# Fitting a nanobody to GL20777

How can a nanobody cover exposed nonpolar side chains while accommodating the charged groups around them? That is the problem posed by this site on GL20777, from the pseudoobscura subgroup, whose helices and loops mix phenylalanine and methionine with glutamate and lysine. All structures and binding outcomes here are computed predictions, and none comes from an experiment.

Target sequence: MPCTILLLIQPDERLEKRTYARFQSIDDCVNRVFAIYESLLERKYPEMPVIHYDIAELFDFMDELKDIVCLVQQEGASEYVPRNKQWIKEQIFANMGRTFKKERKSWEEEA

Starting nanobody: ELQLVESGGGLVQAGGSLTVSCAASGFTFSKYFMGWSRQAPGKERELVAGISSNGSPLYADTVKGRFTISRDNAKNTLYLQMNSLKPEDTAMYYCARVSLRPGSWGQAYYYWGQGTQVTVSG

This is the structural model for those sequences.
């Protein structure tokens, strides 16, 4: 279902660091959230790339932001509906279910 | 060393309730996002519920309002309480620890056990 989504992020107290981005799908918006966190991991560990992380780390990162919100305009609507951080976490979970491509039976298969 | 052992599956009439459990070992259970997936015959595995380390639950739309995920960190145990069961809920249910791989737009890696069968007769 087509929609317009604005993702607004304020990382810390500095208002000039606020960003927004526009998307035409929920999955593209969610992928931006993943990309933001993964960019942080690259900066934090520049010499030793992070191979894996848990979704709890992403959610903790989102909890540490000063603000994160989506404004969603459904097809045919004139108004944007605000969606809070919990809704965004739910969309991340739904996205993981749609991109479910790797299966593991044990830790040993990863090595 | 890492083990996830599901139990509690069985045969249930439509409209009934059932709780499945997952015993976890070999990792610090309390620090990880945990989930339940299911796979029906001839269908792809789907993620139906997840729960963060602090107990905040998440659900797929197909089970929202009917299923409740919970965890007991003291017992290293994950639960899925299933109410108002439908024949469409018939599947093998797998406990999962979830991790993500950078650079793949949230491509998830799942660690799970053998599963427990839930069969809903109509």
């Amino acid at each position: 279902m087509p929609c317009t989504i604005l993702l607004l992020i304020q990382p810390d107290e500095r208002l000039e660091k606020r960003t927004y981005a526009r998307f035409q799908s929920i999955d593209d918006c969610v992928n931006r959230v993943f990309a933001i966190y993964e960019s942080l991991l690259e900066r934090k560990y520049p010499e030793m790339p992070v191979i894996h992380y848990d979704i709890a780390e992403l959610f903790d990162f989102m909890d540490e932001l000063k603000d994160i919100v989506c404004l969603v305009q459904q097809e045919g609507a004139s108004e944007y509906v605000p969606r809070n951080k919990q809704w965004i976490k739910e969309q991340i979970f739904a996205n993981m279910g749609r991109t479910f491509k790797k299966e593991r039976k044990s830790w040993e298969e990863e090595a | 060393e890492l083990q996830l052992v599901e139990s509690g599956g069985g045969l249930v009439q439509a409209g009934g309730s059932l709780t499945v459990s997952c015993a976890a070992s070999g990792f610090t259970f309390s620090k990880y996002f945990m989930g339940w997936s299911r796979q029906a015959p001839g269908k792809e595995r789907e993620l139906v519920a997840g729960i963060s380390s602090n107990g905040s639950p998440l659900y797929a739309d197909t089970v929202k309002g009917r299923f409740t995920i919970s965890r007991d960190n003291a017992k290293n145990t994950l639960y899925l309480q299933m109410n108002s069961l439908k024949p469409e809920d018939t599947a093998m249910y797998y406990c999962a620890r979830v991790s993500l791989r950078p650079g793949s737009w949230g491509q998830a890696y799942y660690y799970w056990g053998q599963g427990t069968q839930v069969t809903v007769s109509g």

Numbering runs sequentially along each chain, without an antibody scheme, and residues belong to the nanobody unless marked as the target's. Each mutant is made from and compared with the incumbent, the best design so far.

## CDR2 and the middle of CDR3

Problem: What does Gly50Asp do at the start of CDR2?

Solution: Predicted affinity decreases sharply. Gly50 grazes target Phe93, and the mutant has no reliable docked structure. A charged side chain probably fits poorly so close to that ring.

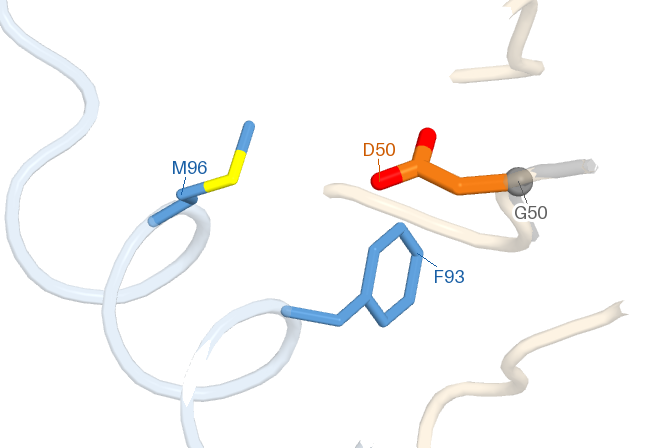
Gly50Asp, overlaid on the incumbent's pose, with the old residue gray, the new one orange and target Phe93 and Met96 blue. Each close-up shows one of several predicted models, with close polar atoms joined by dashes; a bond that most other predictions lack is treated as absent in the text.

Problem: How does Pro102Leu fare in CDR3?

Solution: It is predicted to be neutral. Leucine trades target Val50 and Tyr53 for Leu41, Glu42 and a backbone hydrogen bond with Ile51, apparently an even exchange. Proline stays.

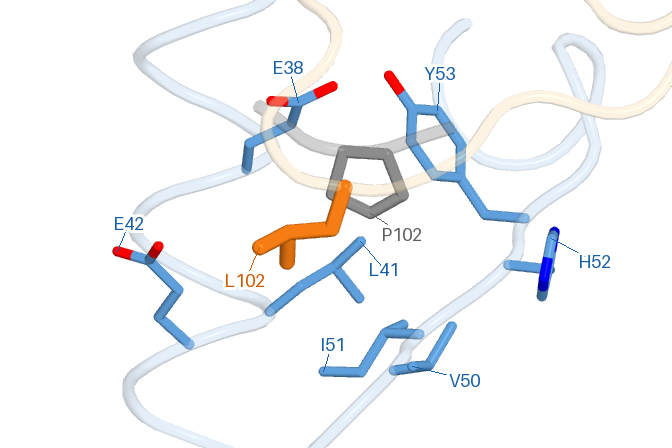
Pro102Leu among target Glu38, Leu41, Glu42, Val50, Ile51 and Tyr53.

Problem: What follows from Ser52Asn in CDR2?

Solution: The mutant is predicted to bind more tightly and becomes the incumbent. Serine has no consistent partner, whereas the longer asparagine reaches target Ala56. New contacts elsewhere may contribute, including a hydrogen bond from Tyr110 to the backbone of target Met96.

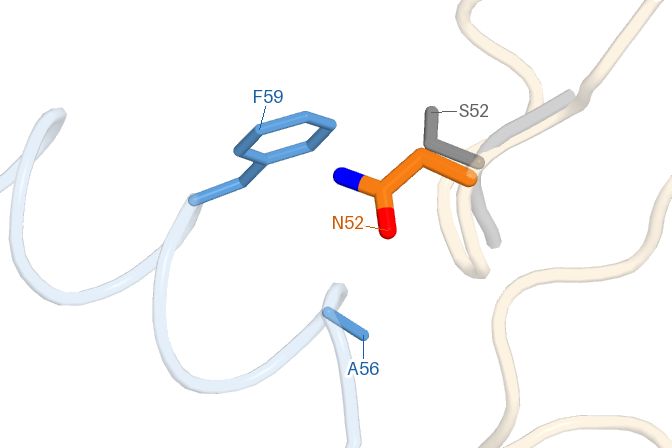
Ser52Asn beside target Ala56 and Phe59.

Problem: What happens with Gly50Val?

Solution: By the model, it is far less likely to bind. Glycine's light touch on target Phe93 gives way to an uncertain placement. Since nonpolar valine suffers as aspartate does, lack of room is the likelier explanation.

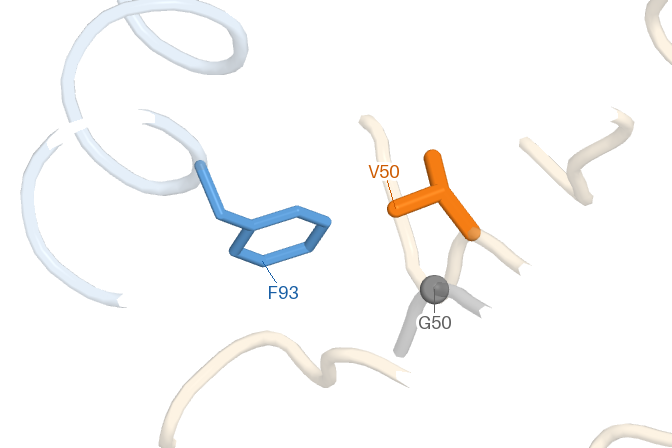
Gly50Val next to target Phe93.

Problem: Does Leu100Ile matter in CDR3?

Solution: Predicted affinity is about unchanged, and leucine stays. Both isomers rest against target Phe34, Tyr53 and Ile55 and share a backbone hydrogen bond with target Tyr53. This nonpolar patch seems to accept either branching pattern.

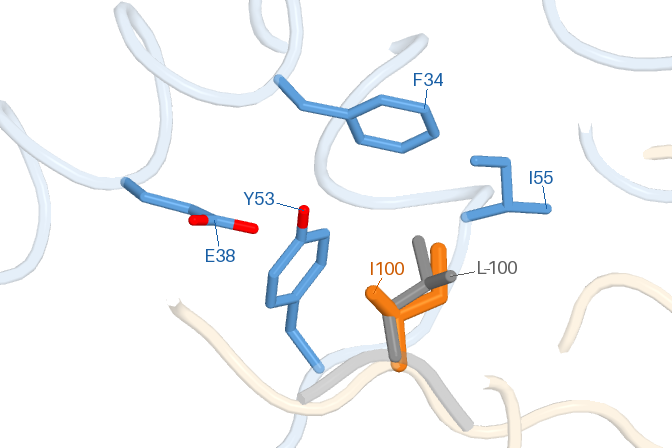
Leu100Ile with target Phe34, Glu38, Tyr53 and Ile55.

## The flanks of CDR3 and CDR2

Problem: What comes of Gly50Val + Tyr110Trp?

Solution: The pair is predicted to be strongly deleterious. Tyr110 normally meets target Met96 and Phe100, but this mutant finds no convincing position. Gly50Val alone does comparable damage, so tryptophan's own effect is unknown.

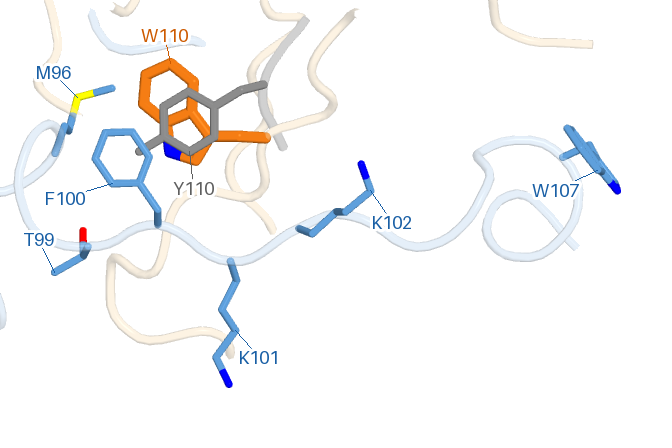
Tyr110Trp near target Met96, Thr99 and Phe100.

Problem: How does Tyr109Lys affect CDR3?

Solution: Predicted affinity increases, and lysine is carried forward. Tyrosine only brushes target Glu110, while lysine lies against target Trp107. An aromatic face plausibly suits its long, positively charged chain.

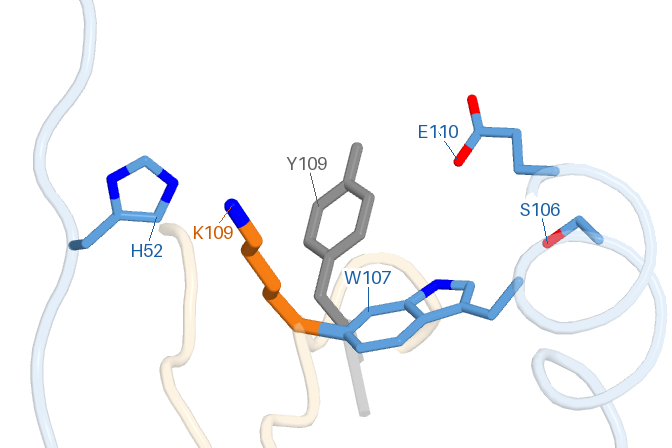
Tyr109Lys with target His52, Ser106, Trp107 and Glu110.

Problem: What does Pro57Gly change in CDR2?

Solution: The mutant is predicted to bind about equally well and is set aside. Proline's faint contact with target Gln86 disappears, suggesting that neither this contact nor the ring's rigidity counts for much.

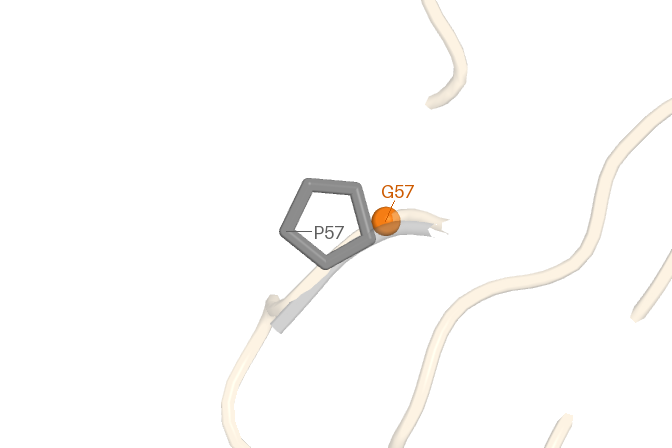
Pro57Gly, with no target residue near enough to draw.

Problem: What is the effect of Trp105Gly + Gln107Arg in CDR3?

Solution: Together they are predicted to be neutral, so the incumbent stands. Tryptophan covers target Asn31 and Phe34, whereas glycine merely skims the former. Neither residue at 107 has a steady partner. The large ring appears dispensable.

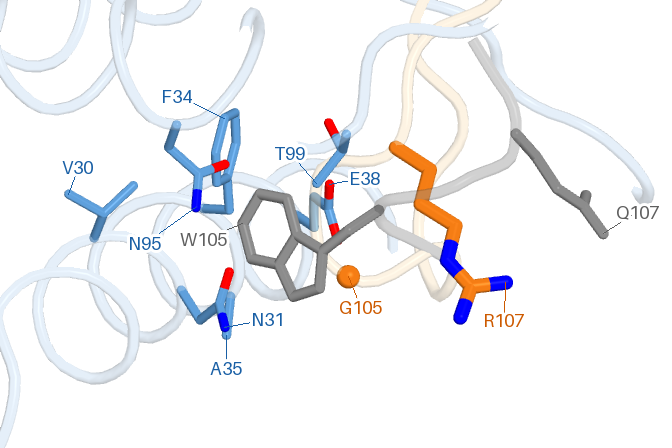
Trp105Gly + Gln107Arg near target Asn31, Phe34 and Thr99.

## The nonpolar center and its rim

Problem: How does Ser53Met + Leu100Phe compare?

Solution: It is predicted to bind much more weakly. Met53 in CDR2 contacts target Ala56 more fully than serine, and the new phenylalanine adds target Phe34 and Met96. These gains do not explain the loss, though crowding at either position is possible.

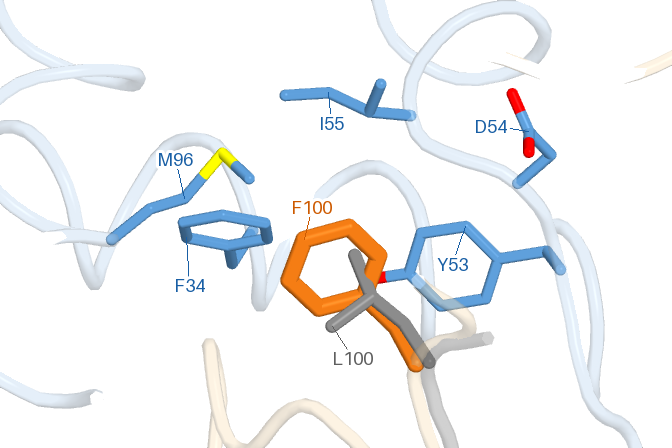
Leu100Phe among target Phe34, Tyr53, Ile55 and Met96.

Problem: What about Leu100Ser + Trp105Gln?

Solution: Predicted affinity decreases. Ser100 keeps the backbone bond to target Tyr53 but loses target Ile55, Gln105 has no lasting contact, and Gly103 loses its hydrogen bond to target Glu38. Because removing Trp105 is tolerated in another pair, lost nonpolar cover at 100 is the likelier cause.

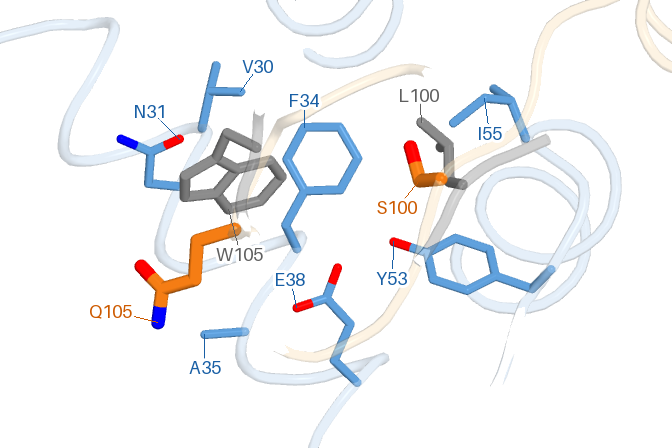
Leu100Ser + Trp105Gln with target Asn31, Phe34, Glu38, Tyr53 and Ile55.

Problem: Where does Asn52Phe lead?

Solution: The model makes binding far less likely. Asparagine now nestles against target Ala56 and Phe59, while the mutant cannot be placed with confidence. The ring may be too large for this space.

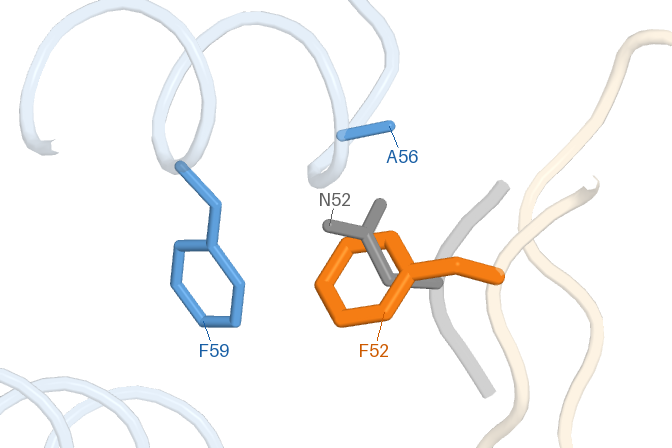
Asn52Phe beside target Ala56 and Phe59.

Problem: What does Tyr32Ser + Leu58Asp do across CDR1 and CDR2?

Solution: Predicted affinity falls steeply, and no dependable complex emerges. In the incumbent, Tyr32 meets target Asp54, and Leu58 sits among target Phe59, Lys89, Glu90 and Phe93. A carboxylate beside two rings and a glutamate is probably costly, although the substitutions are not separated.

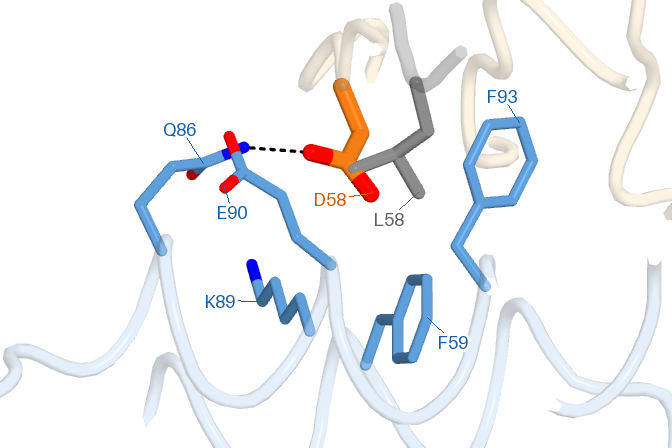
Leu58Asp among target Phe59, Lys89, Glu90 and Phe93.

Problem: How does Pro57Asn fare?

Solution: It is predicted to bind more weakly. Asn57 gains a backbone hydrogen bond to target Gln86, while framework Ser37 loses contact with target Phe100. Glycine is tolerated here, so losing proline seems insufficient, and the cause remains unclear.

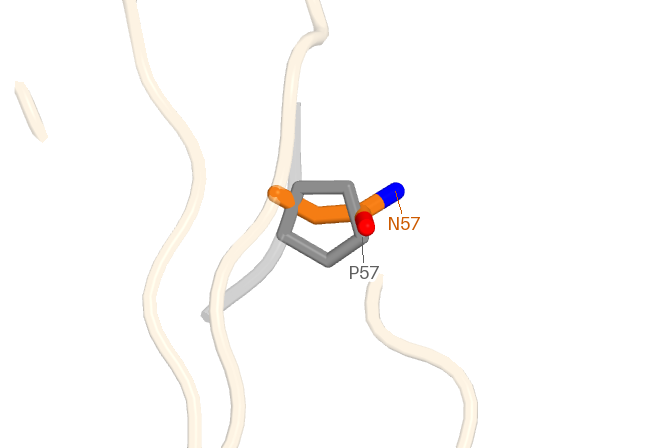
Pro57Asn, with no target residue within drawing range.

Problem: What results from Trp105His + Tyr110Thr?

Solution: The pair is predicted to be beneficial, and both are kept. His105 hydrogen-bonds to target Asn31, Thr110 preserves contact with target Phe100, and Gln107 reaches target Glu103. Smaller polar residues may let CDR3 settle better, but neither substitution can take sole credit.

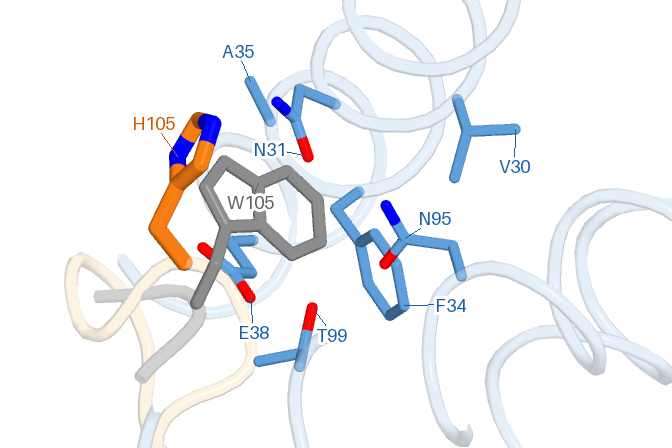
Trp105His near target Asn31, Phe34 and Glu38.

Problem: Does Pro102Leu + His105Pro shift the balance?

Solution: Predicted affinity holds roughly level, leaving the incumbent in place. Leucine again makes a backbone hydrogen bond with target Ile51, while proline forfeits the bond to target Asn31. The effects may be small or may cancel.

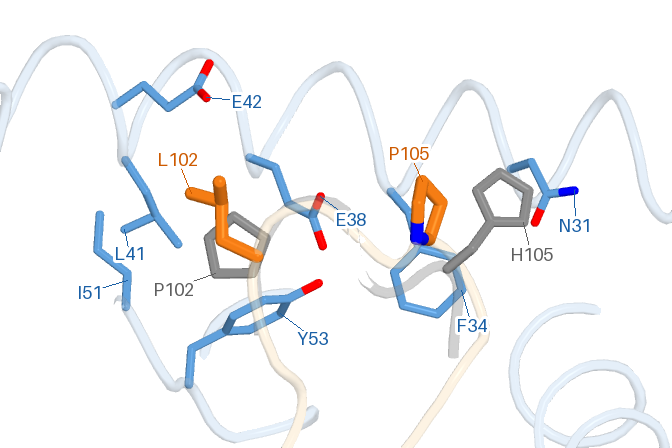
Pro102Leu + His105Pro with target Asn31, Glu38, Leu41 and Ile51.

Problem: What happens with Leu58Phe + Val98Pro, in CDR2 and CDR3?

Solution: This mutant is predicted to bind more tightly and takes over as incumbent. Phe58 retains target Phe59, Glu90 and Phe93 and adds Lys89, while position 98 switches from target Met96 to Ile55. Aromatic packing, a stiffer CDR3 or both could be responsible.

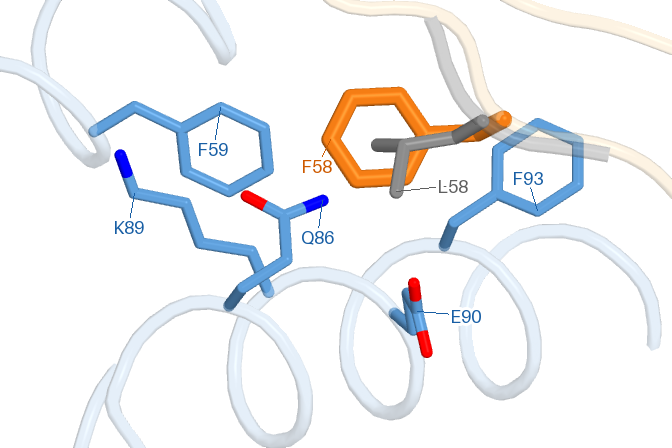
Leu58Phe among target Phe59, Lys89, Glu90 and Phe93.

## The acidic edges

Problem: What does Tyr32Ala do in CDR1?

Solution: It is predicted to be neutral, and tyrosine stays. Alanine scarcely reaches target Asp54, but Arg97 forms a salt bridge with that residue, perhaps compensating for the missing ring.

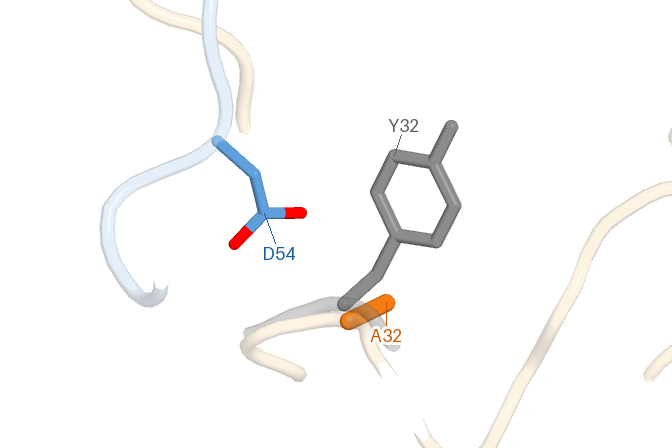
Tyr32Ala beside target Asp54.

Problem: How does Pro102Arg + His105Ser compare?

Solution: By the model, it is about as likely to bind, and it is not adopted. Arg102 gains a salt bridge with target Glu42 and a backbone bond with target Ile51, but gives up target Val50 and Tyr53. Ser105 loses target Asn31. Shedding water from the charges may offset their attraction.

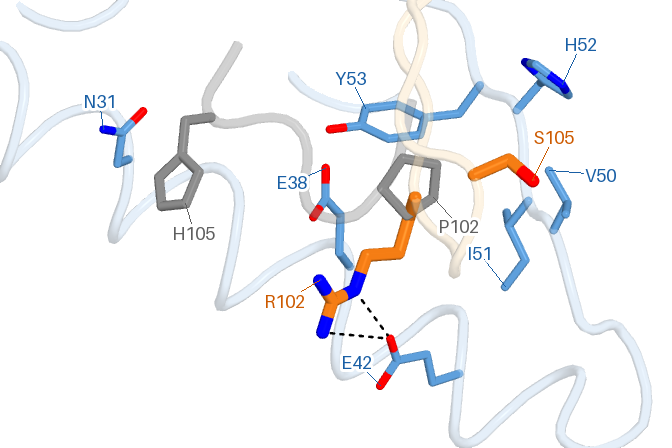
Pro102Arg + His105Ser near target Asn31, Glu38, Glu42 and Ile51.

## The whole interface

The best design carries Ser52Asn + Leu58Phe + Val98Pro + Trp105His + Tyr109Lys + Tyr110Thr. It is predicted to bind far more tightly than the starting nanobody, with a confidently modelled interface.

Final sequence: ELQLVESGGGLVQAGGSLTVSCAASGFTFSKYFMGWSRQAPGKERELVAGINSNGSPFYADTVKGRFTISRDNAKNTLYLQMNSLKPEDTAMYYCARPSLRPGSHGQAKTYWGQGTQVTVSG

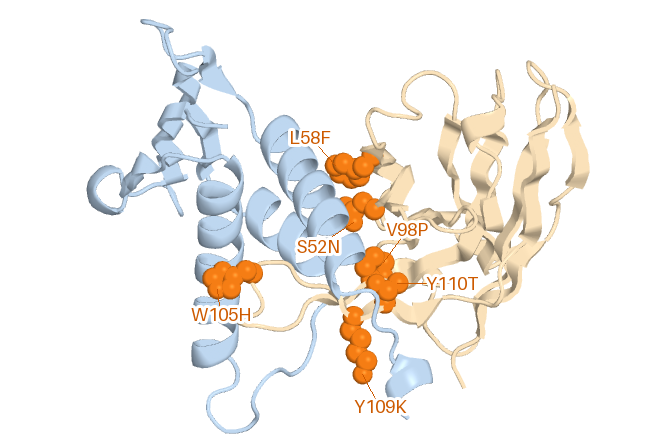
The final complex, with the target pale blue, the nanobody pale orange and side chains that differ from the start as orange spheres.

The predictions favor nonpolar cover across the center of this site. Phe33, Leu47 and Phe58 surround target Phe93, and Pro98, favored together with Phe58, meets target Ile55. Position 100 suits leucine or isoleucine, with its backbone bonded to target Tyr53. Around this core, the model prefers asparagine at 52, lysine at 109 against target Trp107, and the pairing of His105 with Thr110. Positions 32, 102 and 105 appear more forgiving.

The clearest things to avoid are replacing Gly50 and placing a bulky ring at 52. Asparagine at 57 is also disfavored, and paired substitutions cast suspicion on aspartate at 58 and on serine or phenylalanine at 100. Extra contacts alone do not ensure higher predicted affinity, which seems to depend on matching each side chain's size and polarity to its surroundings.